The site on this arsenate reductase from an unclassified Xanthomonadales bacterium poses a problem of mixed chemistry. A few nonpolar side chains lie on a helical surface among glutamates, arginines and a lysine, with a loop alongside. A minibinder has to cover the nonpolar part without stranding the charges around it. Every structure and binding outcome described here is computed, not measured.

Target sequence: MRANDQPPVEMFGLEHCDTCKKARKWLATAGIAVRFSDYRQQPIAGEQLKAWGTELGWEALVNRSGTTWRNLLPQRQHPGTAAEYVLLVRENPSLLRRPILLVDGKVTLGFSHGLYEKLFA

Starting binder, 66 residues: QQLRRRLSGSAAASPEARRAWLRQLFELAPDPEERRKLARILRRFYGFTREEILEVLEEIDREFYQ

In silico complex, binder last:
Amino acid sequence: MRANDQPPVEMFGLEHCDTCKKARKWLATAGIAVRFSDYRQQPIAGEQLKAWGTELGWEALVNRSGTTWRNLLPQRQHPGTAAEYVLLVRENPSLLRRPILLVDGKVTLGFSHGLYEKLFA
Amino acid sequence: QQLRRRLSGSAAASPEARRAWLRQLFELAPDPEERRKLARILRRFYGFTREEILEVLEEIDREFYQ
Repeated sequence: MRANDQPPVEMFGLEHCDTCKKARKWLATAGIAVRFSDYRQQPIAGEQLKAWGTELGWEALVNRSGTTWRNLLPQRQHPGTAAEYVLLVRENPSLLRRPILLVDGKVTLGFSHGLYEKLFA
Repeated sequence: QQLRRRLSGSAAASPEARRAWLRQLFELAPDPEERRKLARILRRFYGFTREEILEVLEEIDREFYQ
């Protein structure tokens, strides 16, 4: 895709995350411009996280299977609201699955060569 | 940057900034039961006082009656 003819591409992630680096490299090699935001430095708006959690499901957006989740106090392991998830993600940025790619309002989680090849075909 | 340290520790934050932050969270949870659970978390893990939380909730309520 050419920069002037393609939808805006935004990526949210962590600057030093290997998966995020791979995704950015793929986009650069493909000639696709992307606006990258590190959400530890520029926290994602709570309403945006709520919108993604509602659309995708919180289990898709938030990693509950790692040591960060298992080390939460038991009282924090049963969030029932968007606000609770937002707090957990802000306290523990690594809980949020990444990269989060936004293309013309459509959100895609994670990175693989196949996923991005299909997305930009 | 550590959000909890900025808001719940000894880090200086203006009362306005603290109230704005609280307001944004409570707007994500408009249901009273959700607000009560959120308030308990904020008090227990973030060190907000009951008074700070009540002031914000009263402010939110006033917008509907002014």

At the start, binder helix 2 lays W21 and L25 on target L87, and L28 against target G46, E47, K50, A83 and V86. From binder helix 3, E34 meets target T81, L38 meets A83, K37 and I41 meet E84, F45 meets L73 and R76, and Y46 meets L87 and E91. Each round modifies the parent, meaning the best design so far.

## Round 1: L28F

If the binder is edited by L28F, it is predicted to bind far less strongly. The helix 2 leucine fits among target G46, E47, A83 and V86 and makes a backbone hydrogen bond to K50. Phenylalanine yields no reliable pose, suggesting that this spot cannot take a rigid ring.

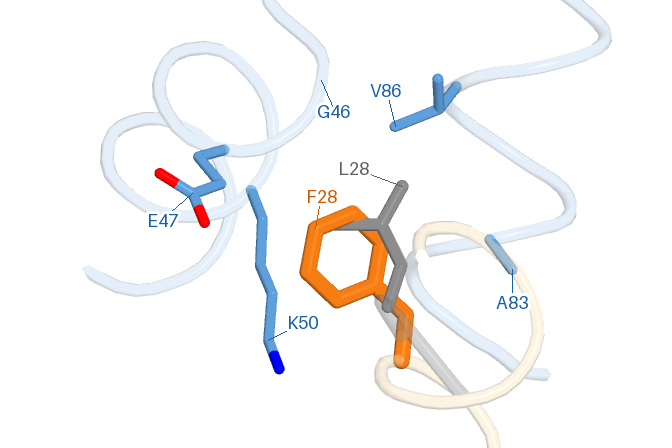
L28F beside target G46, E47, K50, A83 and V86, with the old side chain gray, the new one orange and target residues blue. Dashes in these pictures mark polar contacts in a single prediction; some don't hold up in repeat predictions, and the text doesn't count them.

## Round 2: I41T

I41T appears beneficial to predicted binding. On helix 3, isoleucine only rests against target E84, whereas threonine hydrogen-bonds to it. A small polar side chain is plausibly a better neighbor for a carboxylate. This variant becomes the parent.

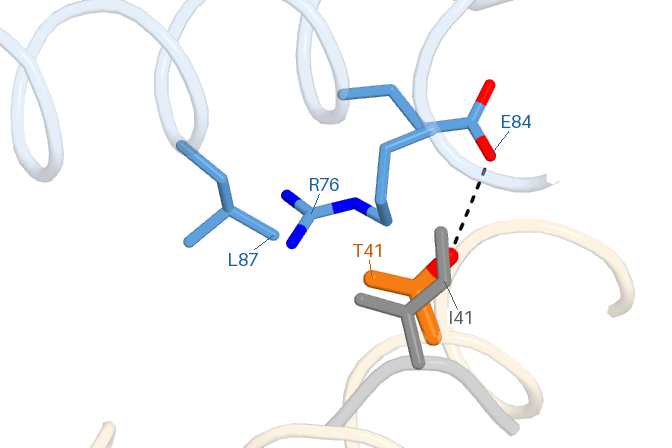
I41T with target R76, E84 and L87.

## Round 3: F45Y

With F45Y, binding is expected to decrease relative to the parent. The phenylalanine on helix 3 lies against target L73 and R76, but tyrosine only grazes Q75. The pose moves, and binder L28 loses its packing against target K50. The added hydroxyl may not fit where the ring sat.

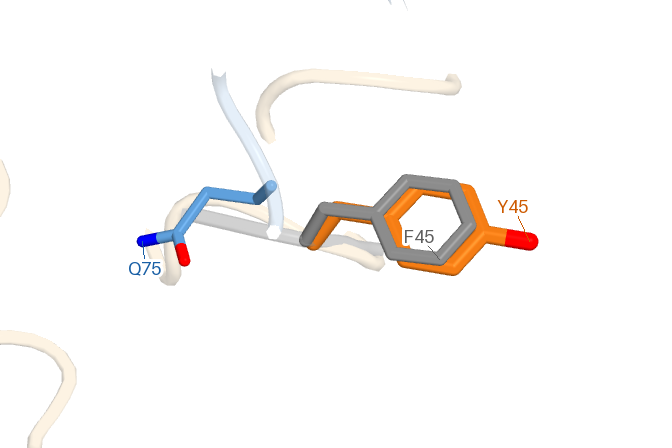
F45Y near target Q75, with the old binder overlaid on the new pose.

## Round 4: F45S

F45S pushes predicted binding downward. Serine replaces the ring's packing on target L73 and R76 with a backbone hydrogen bond to R76. Binder W21 and Q24 reach target R90 and binder T41 packs on target E84, but binder Y46 loses its hold on target E91. The gains apparently do not cover the losses, and F45 stays.

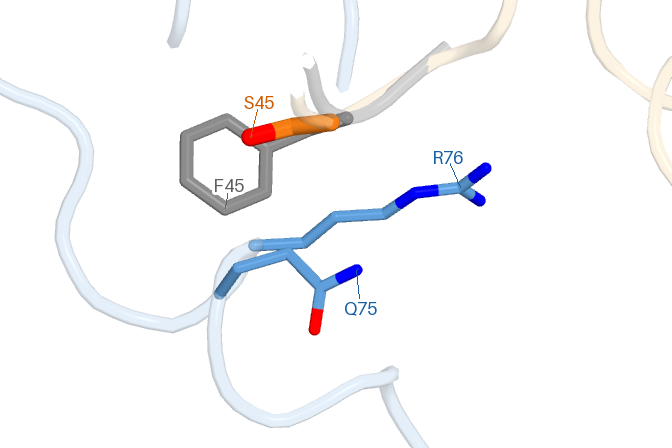
F45S with target Q75 and R76, the old binder overlaid on the new pose.

## Round 5: K37R

With K37R, the binder is modelled to hold the target more firmly. In the parent, this helix 3 lysine just packs against target T81. Arginine keeps that contact, packs and forms a salt bridge with E84, and hydrogen-bonds to the backbone of H78. Its broad guanidinium group seems able to serve helix and loop together. Binder T41 gives up its hydrogen bond to target E84, and R37 is carried forward.

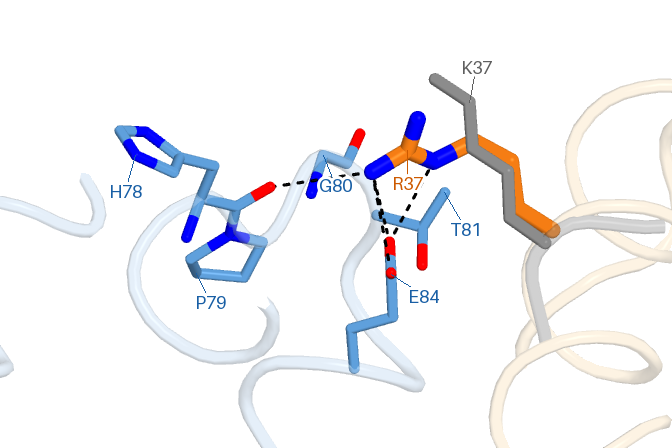
K37R with target H78, P79, G80, T81 and E84.

## Round 6: G9Q

If the parent takes G9Q, it is predicted to bind less strongly. Neither residue at this helix 1 position keeps steady contact with the target. Binder R6 gains a salt bridge to target E91 but nears the like-charged R76, and binder R37 stops packing on target E84. These indirect changes offer no clear explanation.

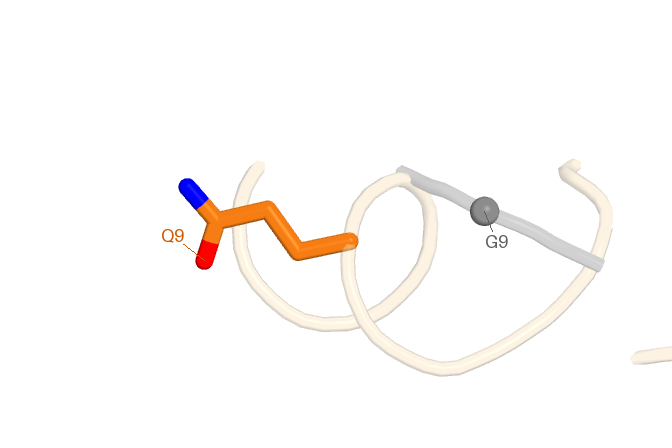
G9Q, with the old binder overlaid on the new pose and no target residue close enough to draw.

## Round 7: Q24F

Q24F appears severely detrimental to predicted binding. The helix 2 glutamine has no steady target contact in this parent, yet phenylalanine leaves the complex without a dependable pose. Lost contacts cannot account for this, though the ring may crowd the edge of the interface.

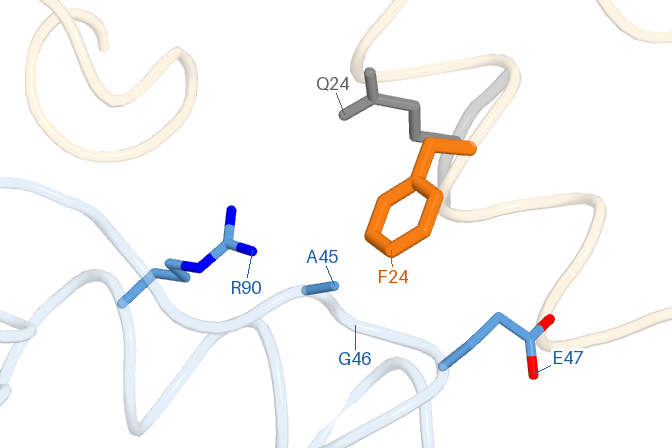
Q24F near target A45, G46, E47 and R90.

## Round 8: R6L

With R6L, binding is expected to fall below the parent's. From helix 1, arginine hydrogen-bonds to the backbone of target E91. Leucine instead packs against L87, R90 and E91, while binder T41 bonds to target E84 and binder Y46 to target R76. The added contacts do not pay, perhaps because this acidic edge suits a long, positive hydrogen-bond donor.

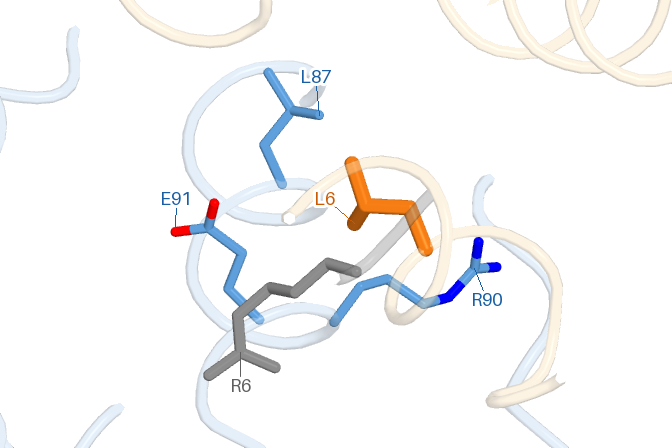
R6L with target L87, R90 and E91, the old binder overlaid on the new pose.

## Round 9: L28F

L28F, now on the parent carrying T41 and R37, pushes predicted binding sharply downward. The leucine's contacts with target G46, E47, K50, A83 and V86 again give way to an unreliable pose. The changes on helix 3 do not seem to make room for the ring.

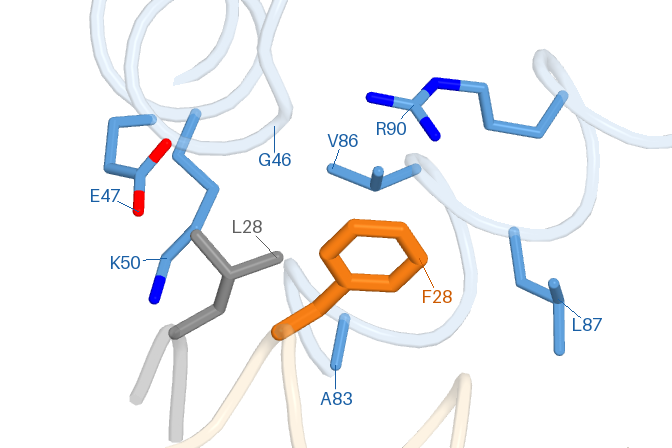
L28F among target G46, E47, K50, A83, V86, L87 and R90.

## Round 10: G9Q, S10F, L25F and F45D

With G9Q, S10F, L25F and F45D together, the binder is modelled to grip the target more firmly. Positions 9 and 10 on helix 1 have no steady target contact before or after. On helix 2, F25 extends the leucine's contact with target L87 to V86 and R90. On helix 3, D45 trades packing on target L73 and R76 for a salt bridge with R76, a charge pairing that neither tyrosine nor serine can offer.

Elsewhere, binder Q24 hydrogen-bonds to target R90, T41 packs on target R76, and L42 meets target L87 as Y46 leaves it. Wider nonpolar coverage and the charge pair are plausible contributors, but no single substitution can be credited. All four enter the parent, including G9Q, which was unfavorable alone.

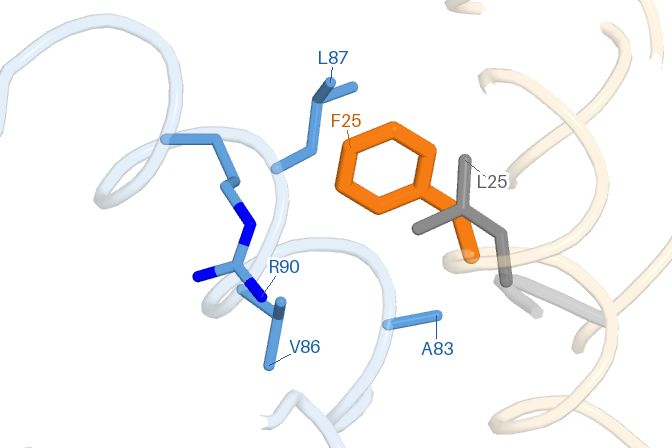
L25F with target A83, V86, L87 and R90.

## Round 11: Y46T

If the binder is edited by Y46T, weaker binding is predicted. The helix 3 tyrosine packs against target E91 and hydrogen-bonds to it, while threonine packs on L87 instead. Binder F10 gains target L87 and E91, and binder D45 gains target L73, but binder W21 loses target L87. Threonine's hydroxyl probably lacks the reach to replace tyrosine's.

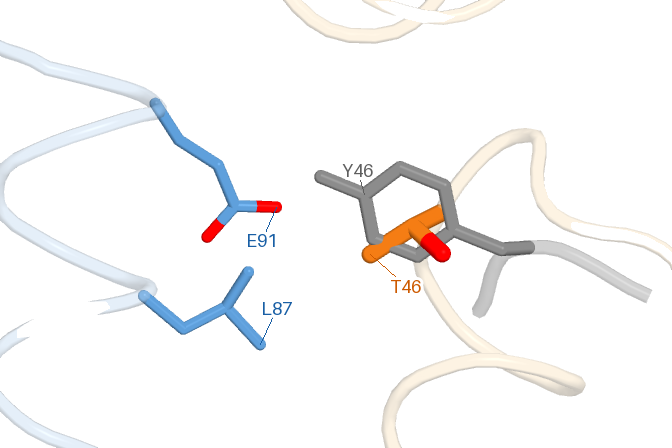
Y46T with target L87 and E91.

## Round 12: R37M

R37M appears detrimental in the prediction. Methionine packs on target G80 and T81 but supplies neither the salt bridge to E84 nor the hydrogen bond to the H78 backbone. Binder L42 also leaves target L87. Taken with the lysine result, this suggests that arginine's polar head matters more than length alone.

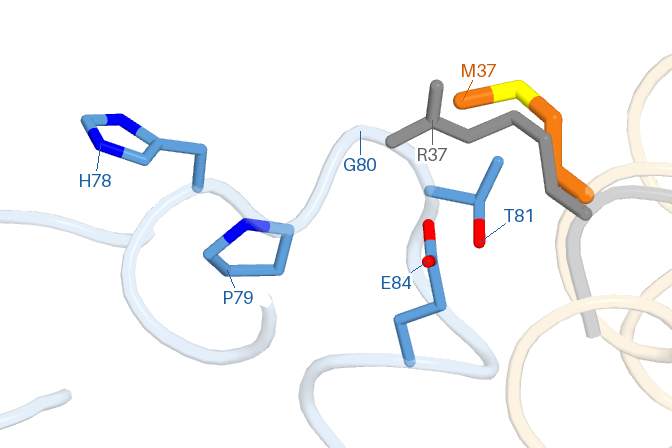
R37M with target H78, P79, G80, T81 and E84.

## Round 13: E27W

With E27W, binding is expected to drop far below the parent's. The helix 2 glutamate only brushes target E47, and the tryptophan variant has no trustworthy pose. So slight a contact does not explain so large a loss.

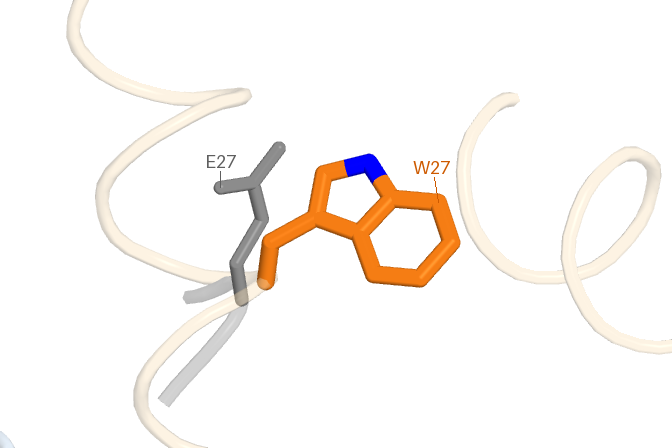
E27W overlaid on the earlier design's pose, with no target residue close enough to draw.

## Round 14: F25W

F25W pushes predicted binding steeply downward. Tryptophan touches the same target residues as phenylalanine: V86, L87 and R90. Binder Y46 regains target L87, but binder L42 loses it and binder Q24 loses its hydrogen bond to target R90. The larger ring may displace its neighbors from a patch that accommodates leucine or phenylalanine.

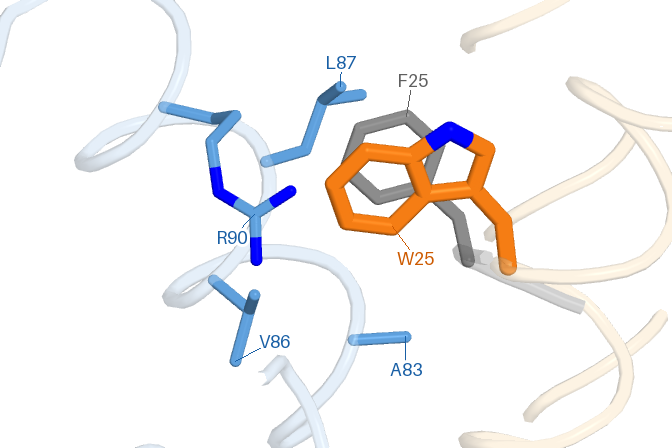
F25W with target A83, V86, L87 and R90.

## Round 15: L38F

With L38F, the binder is modelled to hold the target far less firmly. The helix 3 leucine sits on target A83, and no credible pose emerges with phenylalanine. Contact with a residue as small as alanine implies a close approach, probably too close for a ring.

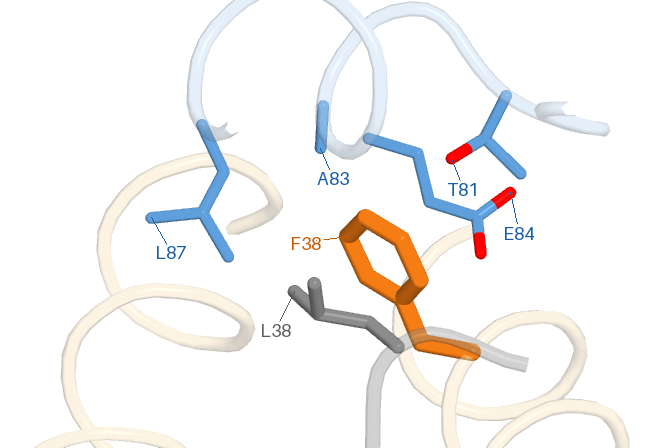
L38F with target T81, A83, E84 and L87.

## Round 16: Q24Y

If Q24Y is introduced, much weaker binding is predicted. Tyrosine keeps glutamine's hydrogen bond to target R90, adds one to the G46 backbone, and packs on G46, V86 and R90. Binder W21 moves from target L87 to R90, while binder F10 gains target L87 and binder Y46 gains target R76. These richer contacts do not explain the loss, but both aromatics tried here fare badly, which points to bulk as a problem.

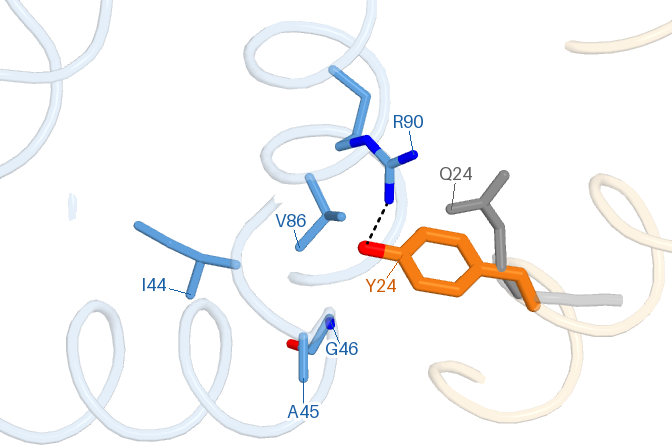
Q24Y with target I44, A45, G46, V86 and R90.

## Round 17: R6N

R6N appears highly detrimental to predicted binding. In this parent, arginine packs against target E91 and forms a salt bridge with it, despite lying near R76. Asparagine hardly reaches E91. Binder F10 and Y46 pick up contacts, but W21 loses target L87 and R44 loses target Q75. As with leucine, the loss of reach and positive charge is a likely cause.

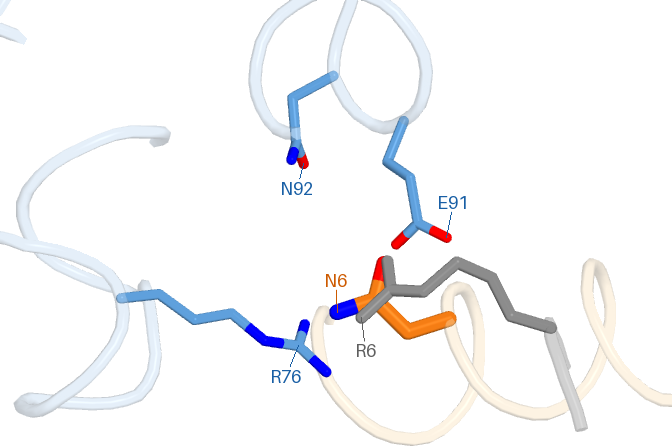
R6N with target R76, E91 and N92.

## Round 18: R6K, Q24Y, A29V and T41A

With R6K, Q24Y, A29V and T41A combined, binding is expected to decrease greatly. In the parent, binder R6 pairs with target E91, Q24 bonds to target R90, loop residue A29 skims target A83, and T41 packs on target R76. The variant has no reliable pose. Q24Y is a suspect, given its result alone, but the other three cannot be judged separately.

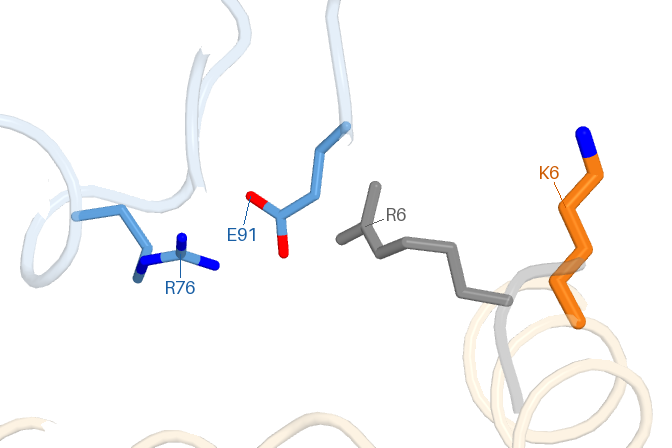
R6K with target R76 and E91, the variant overlaid on the earlier design's pose.

## The resulting design

The best design is the one from round 10, carrying G9Q, S10F, L25F, K37R, I41T and F45D. It is predicted to bind far better than the starting binder, and its interface is modelled with confidence.

Final sequence: QQLRRRLSQFAAASPEARRAWLRQFFELAPDPEERRRLARTLRRDYGFTREEILEVLEEIDREFYQ

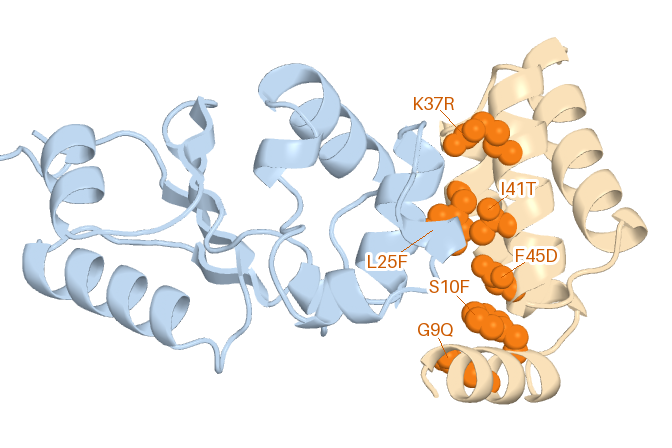
The final complex, with the target pale blue, the binder pale orange and side chains that differ from the start as orange spheres.

## What this target wants

The predictions favor a closely fitted nonpolar center over target A83, V86 and L87, supplied by binder W21, F25, L28, L38 and L42. Leucine is preferred to phenylalanine at 28 and 38, and phenylalanine to tryptophan at 25.

Around that center, they favor polar side chains matched to the target's charges. Binder R37 serves target E84 and the H78 backbone, while binder R6 and Y46 serve target E91, and all three are worth keeping. Glutamine suits position 24 beside target R90, and threonine is preferred to isoleucine at 41. Aspartate at 45 pairs with target R76, although its support comes only from a combined change.

The predictions argue against aromatics at binder positions 24, 28 and 38, tryptophan at 25 or 27, tyrosine or serine at 45, and neutral replacements for either interface arginine at 6 and 37. Extra contacts alone are a poor guide here, and the favored design combines a snug center with a chemically complementary rim.